# Substitutions in a minibinder against a Hirschia PH domain-containing protein

The target was a PH domain-containing protein from Hirschia.

Target sequence: MPKADMELDRWLKGLTQIIGEVLWRDWDPMDINEDPTSIDVYDPLVPGILRLLLNDAEPSEVADHLWKLEEEDLKLSVSQADTVDAANMLVNETHIYMDEHPQPNTYK

Starting binder: KRRERRQEALVRFLELILRMAGARGPKAQEIAREAAKAIAEARDDPRSLFVLIRAFIEKIERAQQ

The predicted pose of the binder on its target:
């Protein structure tokens, strides 16, 4: 693969891992994170959330996305405050990552 | 009971993942039913359940290509 494609792929994998960790650690609507073998269960949800974050979604838009997953798809009752907290963490951690690791040639 | 609620949420989670992968129609419904049955049979071992979820997602993705 071209070197530039490898750099972007590595950058995306790093952000993907951070998002997955926040979902498992701080969101966890299914209450599964007491079992370490579940650490990657939420990973299929990451691409949709990554798309929002790369398109500069507001924290409220991320929270709305998480809320729909909780209520519409999983049929779970989660407090809105917890959902908002998780959304803020996703945005904050993404901003920290992007400040420390500028996106190769495409962020700007 | 807590384990049973978690198993139910994980079944709904798999159904969501199948919809996100674009699983549609009778073949996708058959695969989803196979997955739900396997999940129910593995309900006493949550680690097996997580492996099953990954395996079924891959099966759906291959079937769509």
């Amino acid at each position: 693969m071209p070197k530039a494609d490898m750099e972007l792929d590595r950058w995306l994998k790093g952000l993907t891992q951070i998002i997955g960790e926040v979902l498992w650690r701080d969101w966890d609507p299914m209450d599964i994170n007491e079992d370490p073998t579940s650490i990657d269960v939420y990973d299929p949800l990451v691409p949709g959330i990554l798309r929002l974050l790369l398109n500069d979604a507001e924290p409220s838009e991320v929270a709305d996305h998480l809320w729909k997953l909780e209520e519409e798809d999983l049929k779970l009752s989660v407090s809105q405050a917890d959902t908002v907290d998780a959304a803020n963490m996703l945005v904050n951690e993404t901003h920290i990552y992007m400040d420390e690791h500028p996106q190769p040639n495409t962020y700007k | 009971k807590r384990r049973e609620r978690r198993q139910e949420a994980l079944v709904r989670f798999l159904e969501l993942i199948l919809r996100m992968a674009g699983a549609r129609g009778p073949k996708a419904q058959e695969i989803a039913r196979e997955a739900a049955k396997a999940i129910a049979e593995a309900r006493d071992d949550p680690r097996s359940l997580f492996v099953l979820i990954r395996a079924f997602i891959e099966k759906i993705e291959r079937a769509q290509q």

All the structures and outcomes here were computed, and none was checked at the bench.

## Variant 1: L10R/L16P

Both leucines sat on binder helix 1, with L10 against the target's M30 and L16 against its D73. With L10R/L16P, the binder was predicted to bind far less avidly than the starting design. No reliable pose emerged. Proline probably disrupted the helix, and arginine put a charge at a greasy contact, so either could have been responsible.

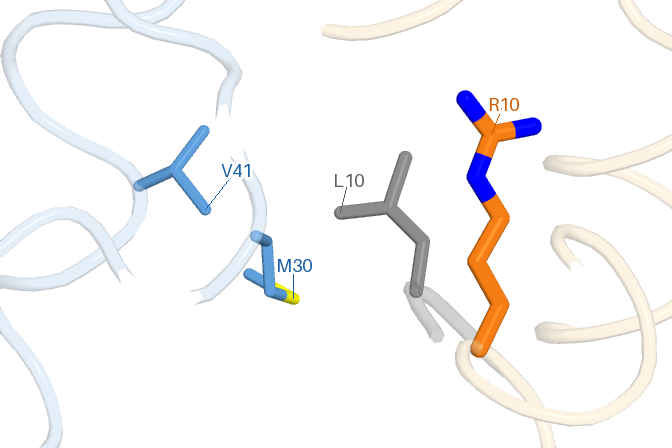
L10R laid onto the earlier pose, with the old side chain gray, the new one orange and target M30 and V41 blue. The close-ups each come from a single predicted structure, whose polar contacts are dashed; the text follows the consensus of the predictions, so the two can differ.

## Variant 2: R12E/R54Y

On helix 1, binder R12 lay against target L74 and K75, while R54 on helix 3 formed a salt bridge with target D40. R12E/R54Y was a large predicted loss for binding. The binder could not be placed with confidence, but tyrosine cannot keep that salt bridge, and a new glutamate may have suited this acidic target poorly.

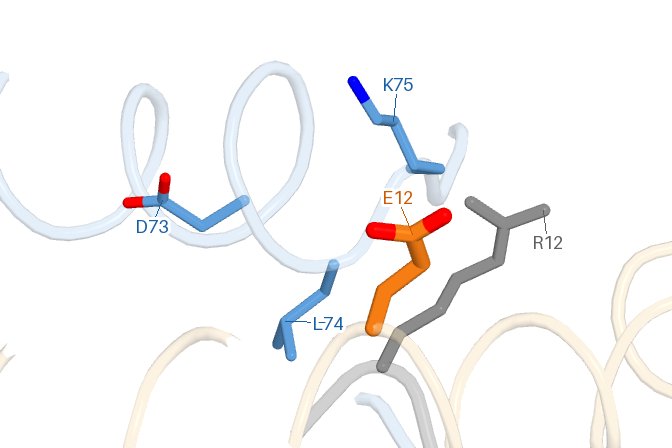
R12E beside target D73, L74 and K75.

## Variant 3: R19L/R54T

Binder R19, on helix 1, and R54 paired with the target's D73 and D40, respectively. The computed affinity of this variant came out far behind the running best. Its binding geometry was uncertain. Giving up a salt bridge on each helix was a plausible cause, though their separate costs could not be told apart.

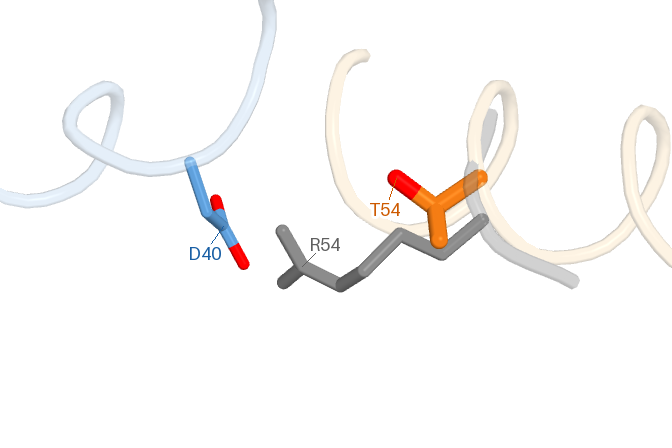
R54T superimposed on the earlier pose, near target D40.

## Variant 4: R6Y/M20F

Binder R6 hydrogen-bonded to the backbone of target D31 and touched I32; farther along helix 1, M20 only grazed target P44 and L45. With R6Y/M20F, much weaker binding was expected. There was no trustworthy pose to inspect. Rigid rings may have fitted poorly where flexible side chains had been.

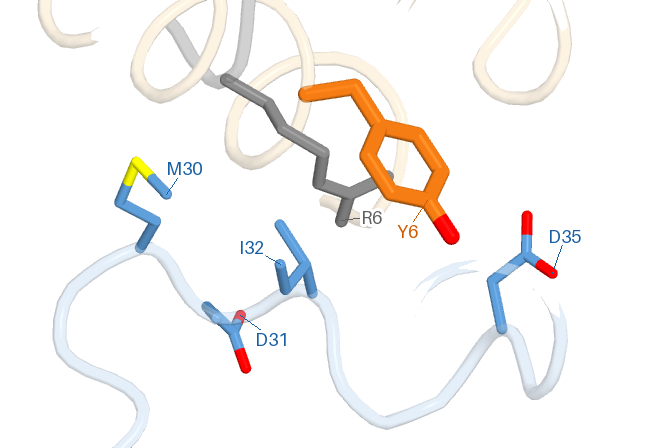
R6Y laid onto the earlier pose, with target M30, D31, I32 and D35.

## Variant 5: R12Q/L16I

Binder R12 and L16 together covered the target stretch from D73 to K75. R12Q/L16I was modelled as a heavy loss for binding, and no convincing complex formed. Isoleucine branches closer to the backbone than leucine, which might have upset local packing, but the glutamine could also have contributed.

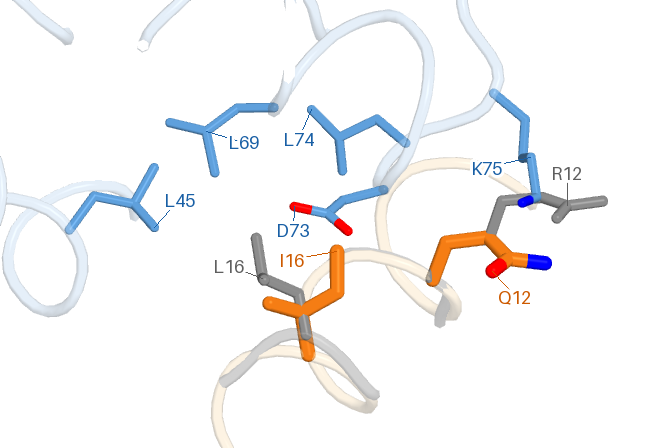
R12Q/L16I with target L45, L69, D73, L74 and K75.

## Variant 6: R47K/F50I

On binder helix 3, R47 rested on target T37, and F50 on target S38 and V41. In predicted affinity, R47K/F50I came out ahead and became the running best.

K47 merely brushed target D35, while I50 contacted target I32 and S38. Binder I57 picked up target V41, although binder R2 lost its salt bridge to target D31 and R6 left target I32. The smaller side chain at position 50 may have let helix 3 settle more comfortably, but neither substitution was tried alone.

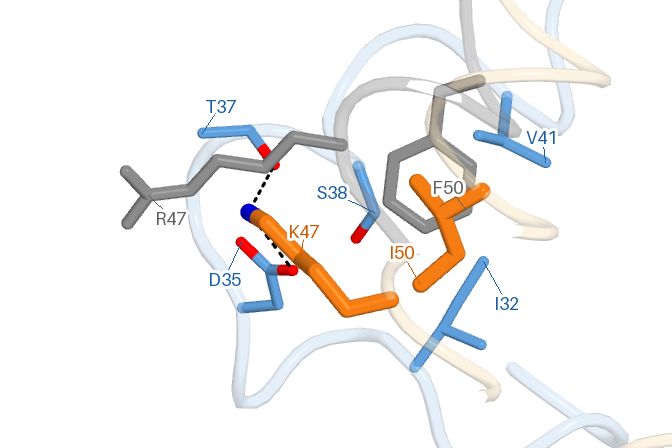
R47K/F50I among target I32, D35, T37, S38 and V41.

## Variant 7: L16I/M20S

In the new running best, binder L16 touched target D73, and M20 leaned on target L45. With L16I/M20S, the binder was predicted to hold the target far less tightly.

I16 reached target D73 and L74, and binder R2 and R6 gained salt bridges to target D31, but S20 made no lasting contact. Lost methionine packing was one possible cause. L16I had also appeared in two poor variants, so it remained a suspect.

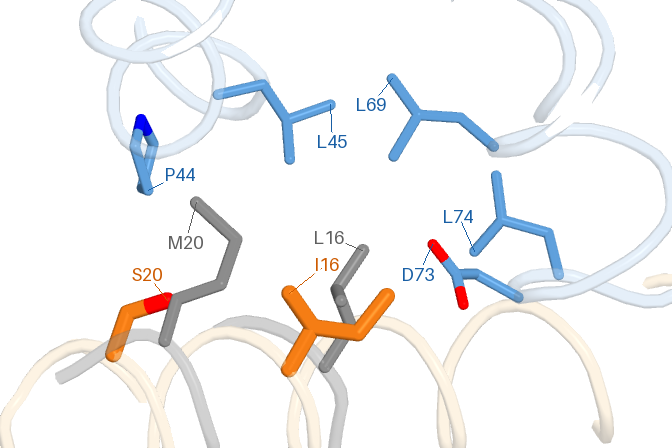
L16I/M20S near target P44, L45, D73 and L74.

## Variant 8: A9S/I57E

Binder A9, on helix 1, nestled against target M30 and L76, while I57, on helix 3, covered target V41 and P44. A9S/I57E was a computed loss for binding.

S9 kept both partners, whereas E57 hardly reached its own. Elsewhere, binder I50 lost target I32, while R6 gained a salt bridge to target D31 and L16 reached target L45. A carboxylate facing a nonpolar patch near target D40 seemed the likelier problem.

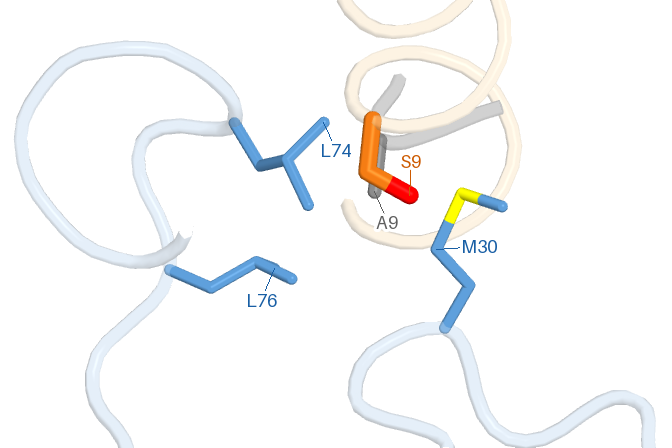
A9S beside target M30, L74 and L76.

## Variant 9: L10E/F13L

Binder L10 touched target M30, and F13, in the middle of helix 1, sat among target M30, V41, Y42, L45 and L74. The modelled affinity of L10E/F13L fell far behind the running best. No dependable pose was found. Shrinking the central side chain while adding a charge beside it probably undermined this hydrophobic cluster.

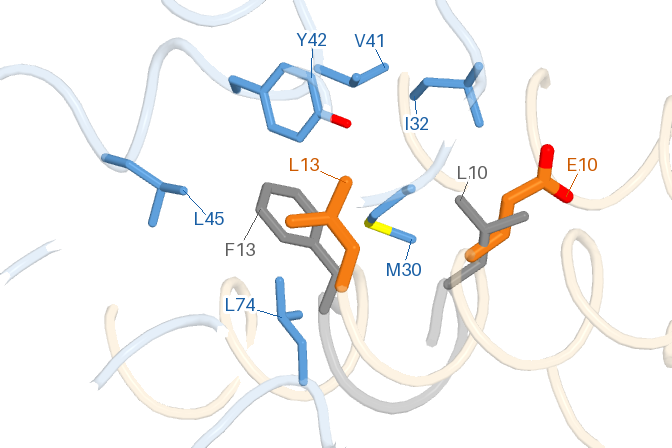
L10E/F13L with target M30, I32, V41, Y42, L45 and L74.

## Variant 10: R6N/I50R

At this stage, binder R6 touched target M30 and formed a salt bridge with target E34, while I50 lay on target I32 and S38. With R6N/I50R, the binder was expected to bind much less avidly. N6 hydrogen-bonded to the backbone of target M30, and R50 only skimmed target I32 and D35. Losing a charge pair and snug nonpolar packing together likely accounted for the drop.

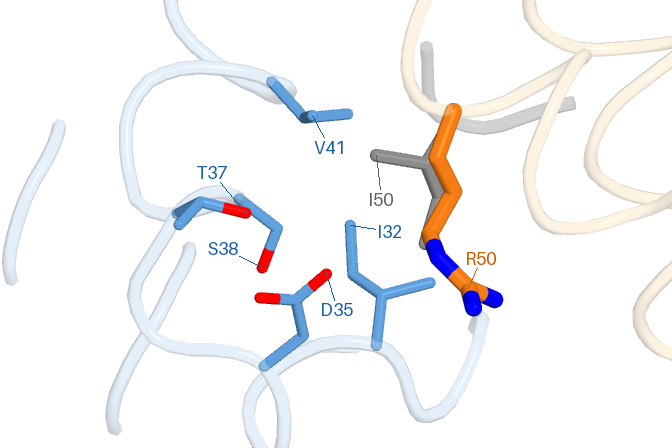
I50R near target I32, D35, T37, S38 and V41.

## Variant 11: R6K/R12K

Lysine replaced binder R6, which contacted target M30 and E34, and R12, which lay along target L74 and K75. R6K/R12K was roughly binding-neutral in the prediction and was not carried forward. K6 moved to target D31, touching it and hydrogen-bonding to its backbone, while K12 kept the same neighbors. Lysine presumably preserved enough of arginine's reach and character.

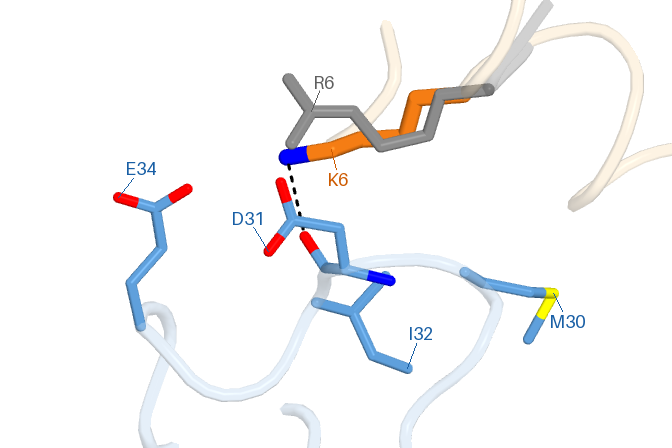
R6K beside target M30, D31, I32 and E34.

## Variant 12: R12I/F13Y

Binder R12 bordered target L74 and K75, and F13 occupied the central hydrophobic cluster. Set against the running best, the predicted affinity of R12I/F13Y came out about even, and the pair was not kept.

I12 held both contacts, suggesting that position 12 supplied packing more than charge. Y13 retained target M30, V41, L45 and L74, lost Y42 and added a hydrogen bond to the V41 backbone. Binder R19 lost its salt bridge to target D73, so gains and losses may have cancelled.

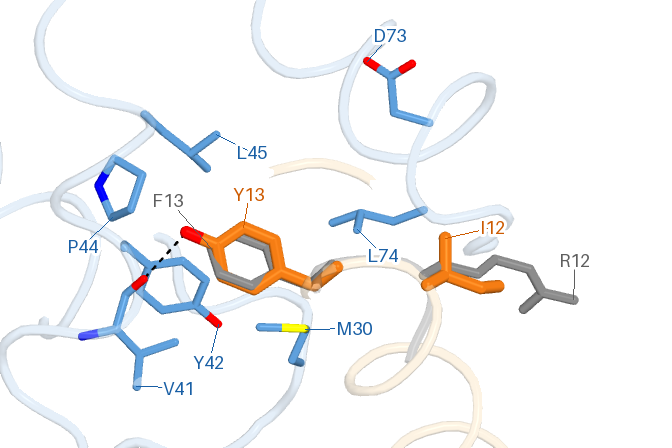
R12I/F13Y among target M30, V41, Y42, L45, D73 and L74.

## Variant 13: E15K/I57M

Binder E15, on helix 1, had no persistent target contact, while I57 touched target V41 and P44. With E15K/I57M, the binder was predicted to bind more avidly, and both substitutions joined R47K/F50I in the running best.

M57 kept those contacts and added target D40, and binder R6 gained a salt bridge to target D31. Methionine's longer, flexible chain may have followed the surface better. K15 also lacked a steady partner, but its charge could have helped at a distance against an acidic target.

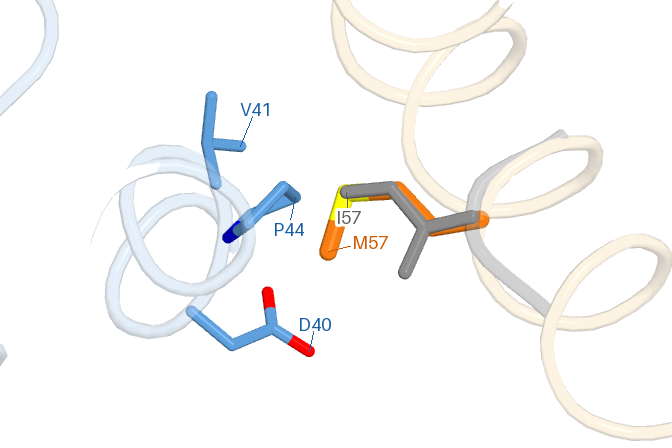
I57M with target D40, V41 and P44.

## Variant 14: A9N/I17F

On helix 1, binder A9 sat against target M30 and L76, and I17 against target P44. A9N/I17F was a large predicted loss for binding. The binder's placement was unresolved, so contacts offered no explanation. Both side chains grew, and either might have crowded a close fit.

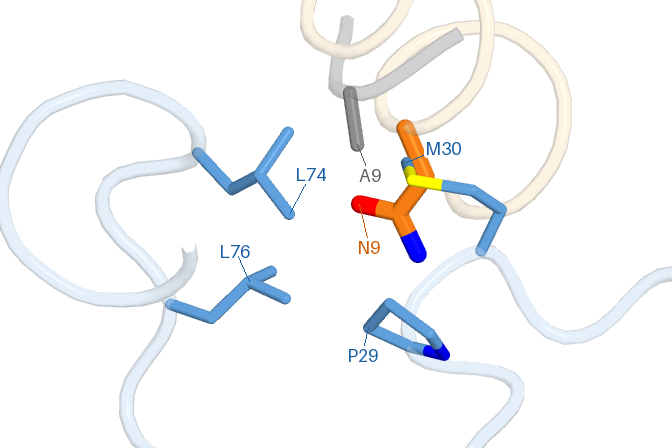
A9N near target P29, M30, L74 and L76.

## Variant 15: R6Q/L10F

Binder R6 now touched target M30 and D31, holding the latter through a salt bridge and a backbone hydrogen bond; binder L10 also touched M30. The computed affinity of R6Q/L10F came out behind the running best.

Q6 hydrogen-bonded to both target backbones, and F10 reached target M30 and I32. Binder R12, M20 and I53 gained target D73, L45 and V41, respectively, but R54 slipped off target T37 and V41, and M57 off target D40. The missing charge pair and looser packing at positions 54 and 57 apparently outweighed the additions.

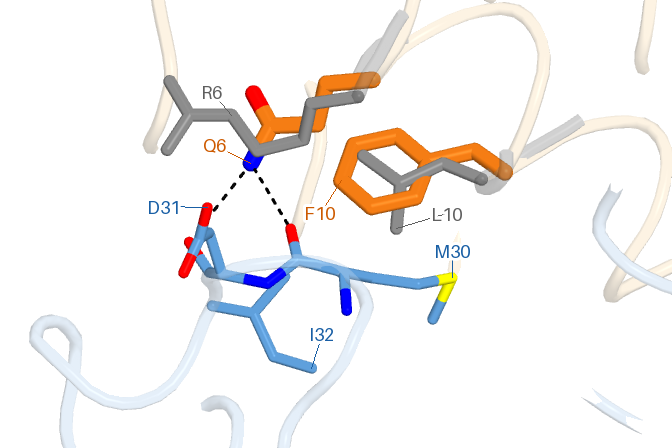
R6Q/L10F beside target M30, D31 and I32.

## Variant 16: F13V/I50T

Binder F13 spanned target M30, V41, Y42, L45 and L74, while I50 met target I32 and S38. With F13V/I50T, modelled binding was far weaker, and no credible pose remained. Valine was probably too short to stand in for the ring, and threonine made a second contact more polar.

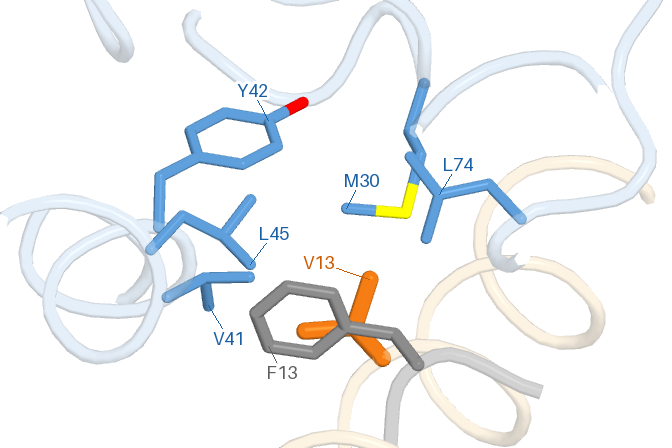
F13V among target M30, V41, Y42, L45 and L74.

## Variant 17: K47V/R54F

In the running best, binder K47 and R54 formed salt bridges with target D35 and D40, respectively. R54 also touched target T37 and V41 and hydrogen-bonded to the T37 backbone. K47V/R54F was a severe loss for predicted binding.

V47 found no stable partner, while F54 lay on target S38, D40 and V41. Binder R6 traded its packing and salt bridge with target D31 for contact with target I32, and M57 lost target D40. Nonpolar packing seemingly could not replace the charge pairs.

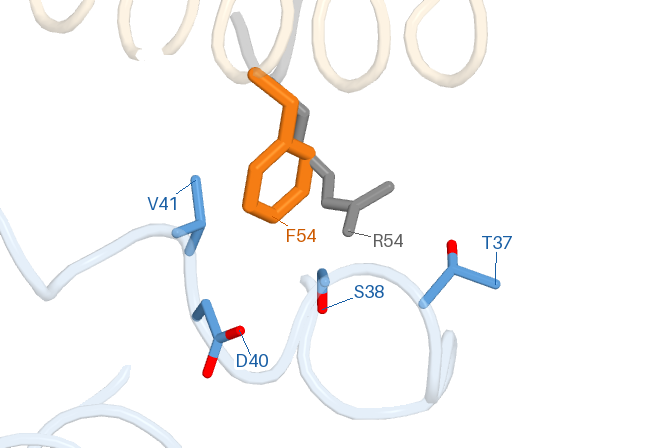
R54F with target T37, S38, D40 and V41.

## The final design and what the target favors

The best design overall was variant 13, carrying E15K/R47K/F50I/I57M. It was predicted to bind far better than the start, with a confidently modelled interface.

Final binder: KRRERRQEALVRFLKLILRMAGARGPKAQEIAREAAKAIAEARDDPKSLIVLIRAFMEKIERAQQ

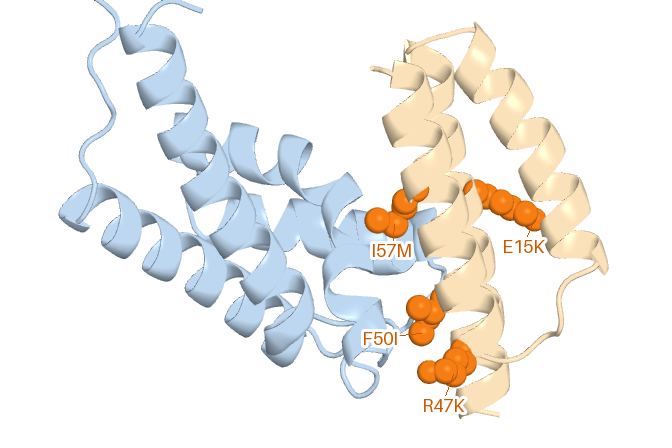
The final complex, with the target pale blue, the binder pale orange and side chains changed from the start as orange spheres.

The predictions favored a hydrophobic center built on an aromatic residue at binder position 13, either phenylalanine or tyrosine, facing target M30, V41, L45 and L74. Around it, they favored a small residue at 9 and nonpolar L10, L16, I17 and M20 on the binder. Helix 3 did best with isoleucine at 50 and methionine at 57.

At the rim, they favored positive side chains at binder positions 6, 47 and 54, opposite target D31, D35 and D40. Position 12 accepted lysine or isoleucine, and the salt bridge from binder R19 looked less essential.

Since substitutions always came in pairs, each positional preference is an inference. With that caution, the predictions argued against charges on the hydrophobic face, proline within helix 1, a smaller residue at 13, added bulk at 9 and 17 together, and removing the positive charges that faced the target's acidic rim.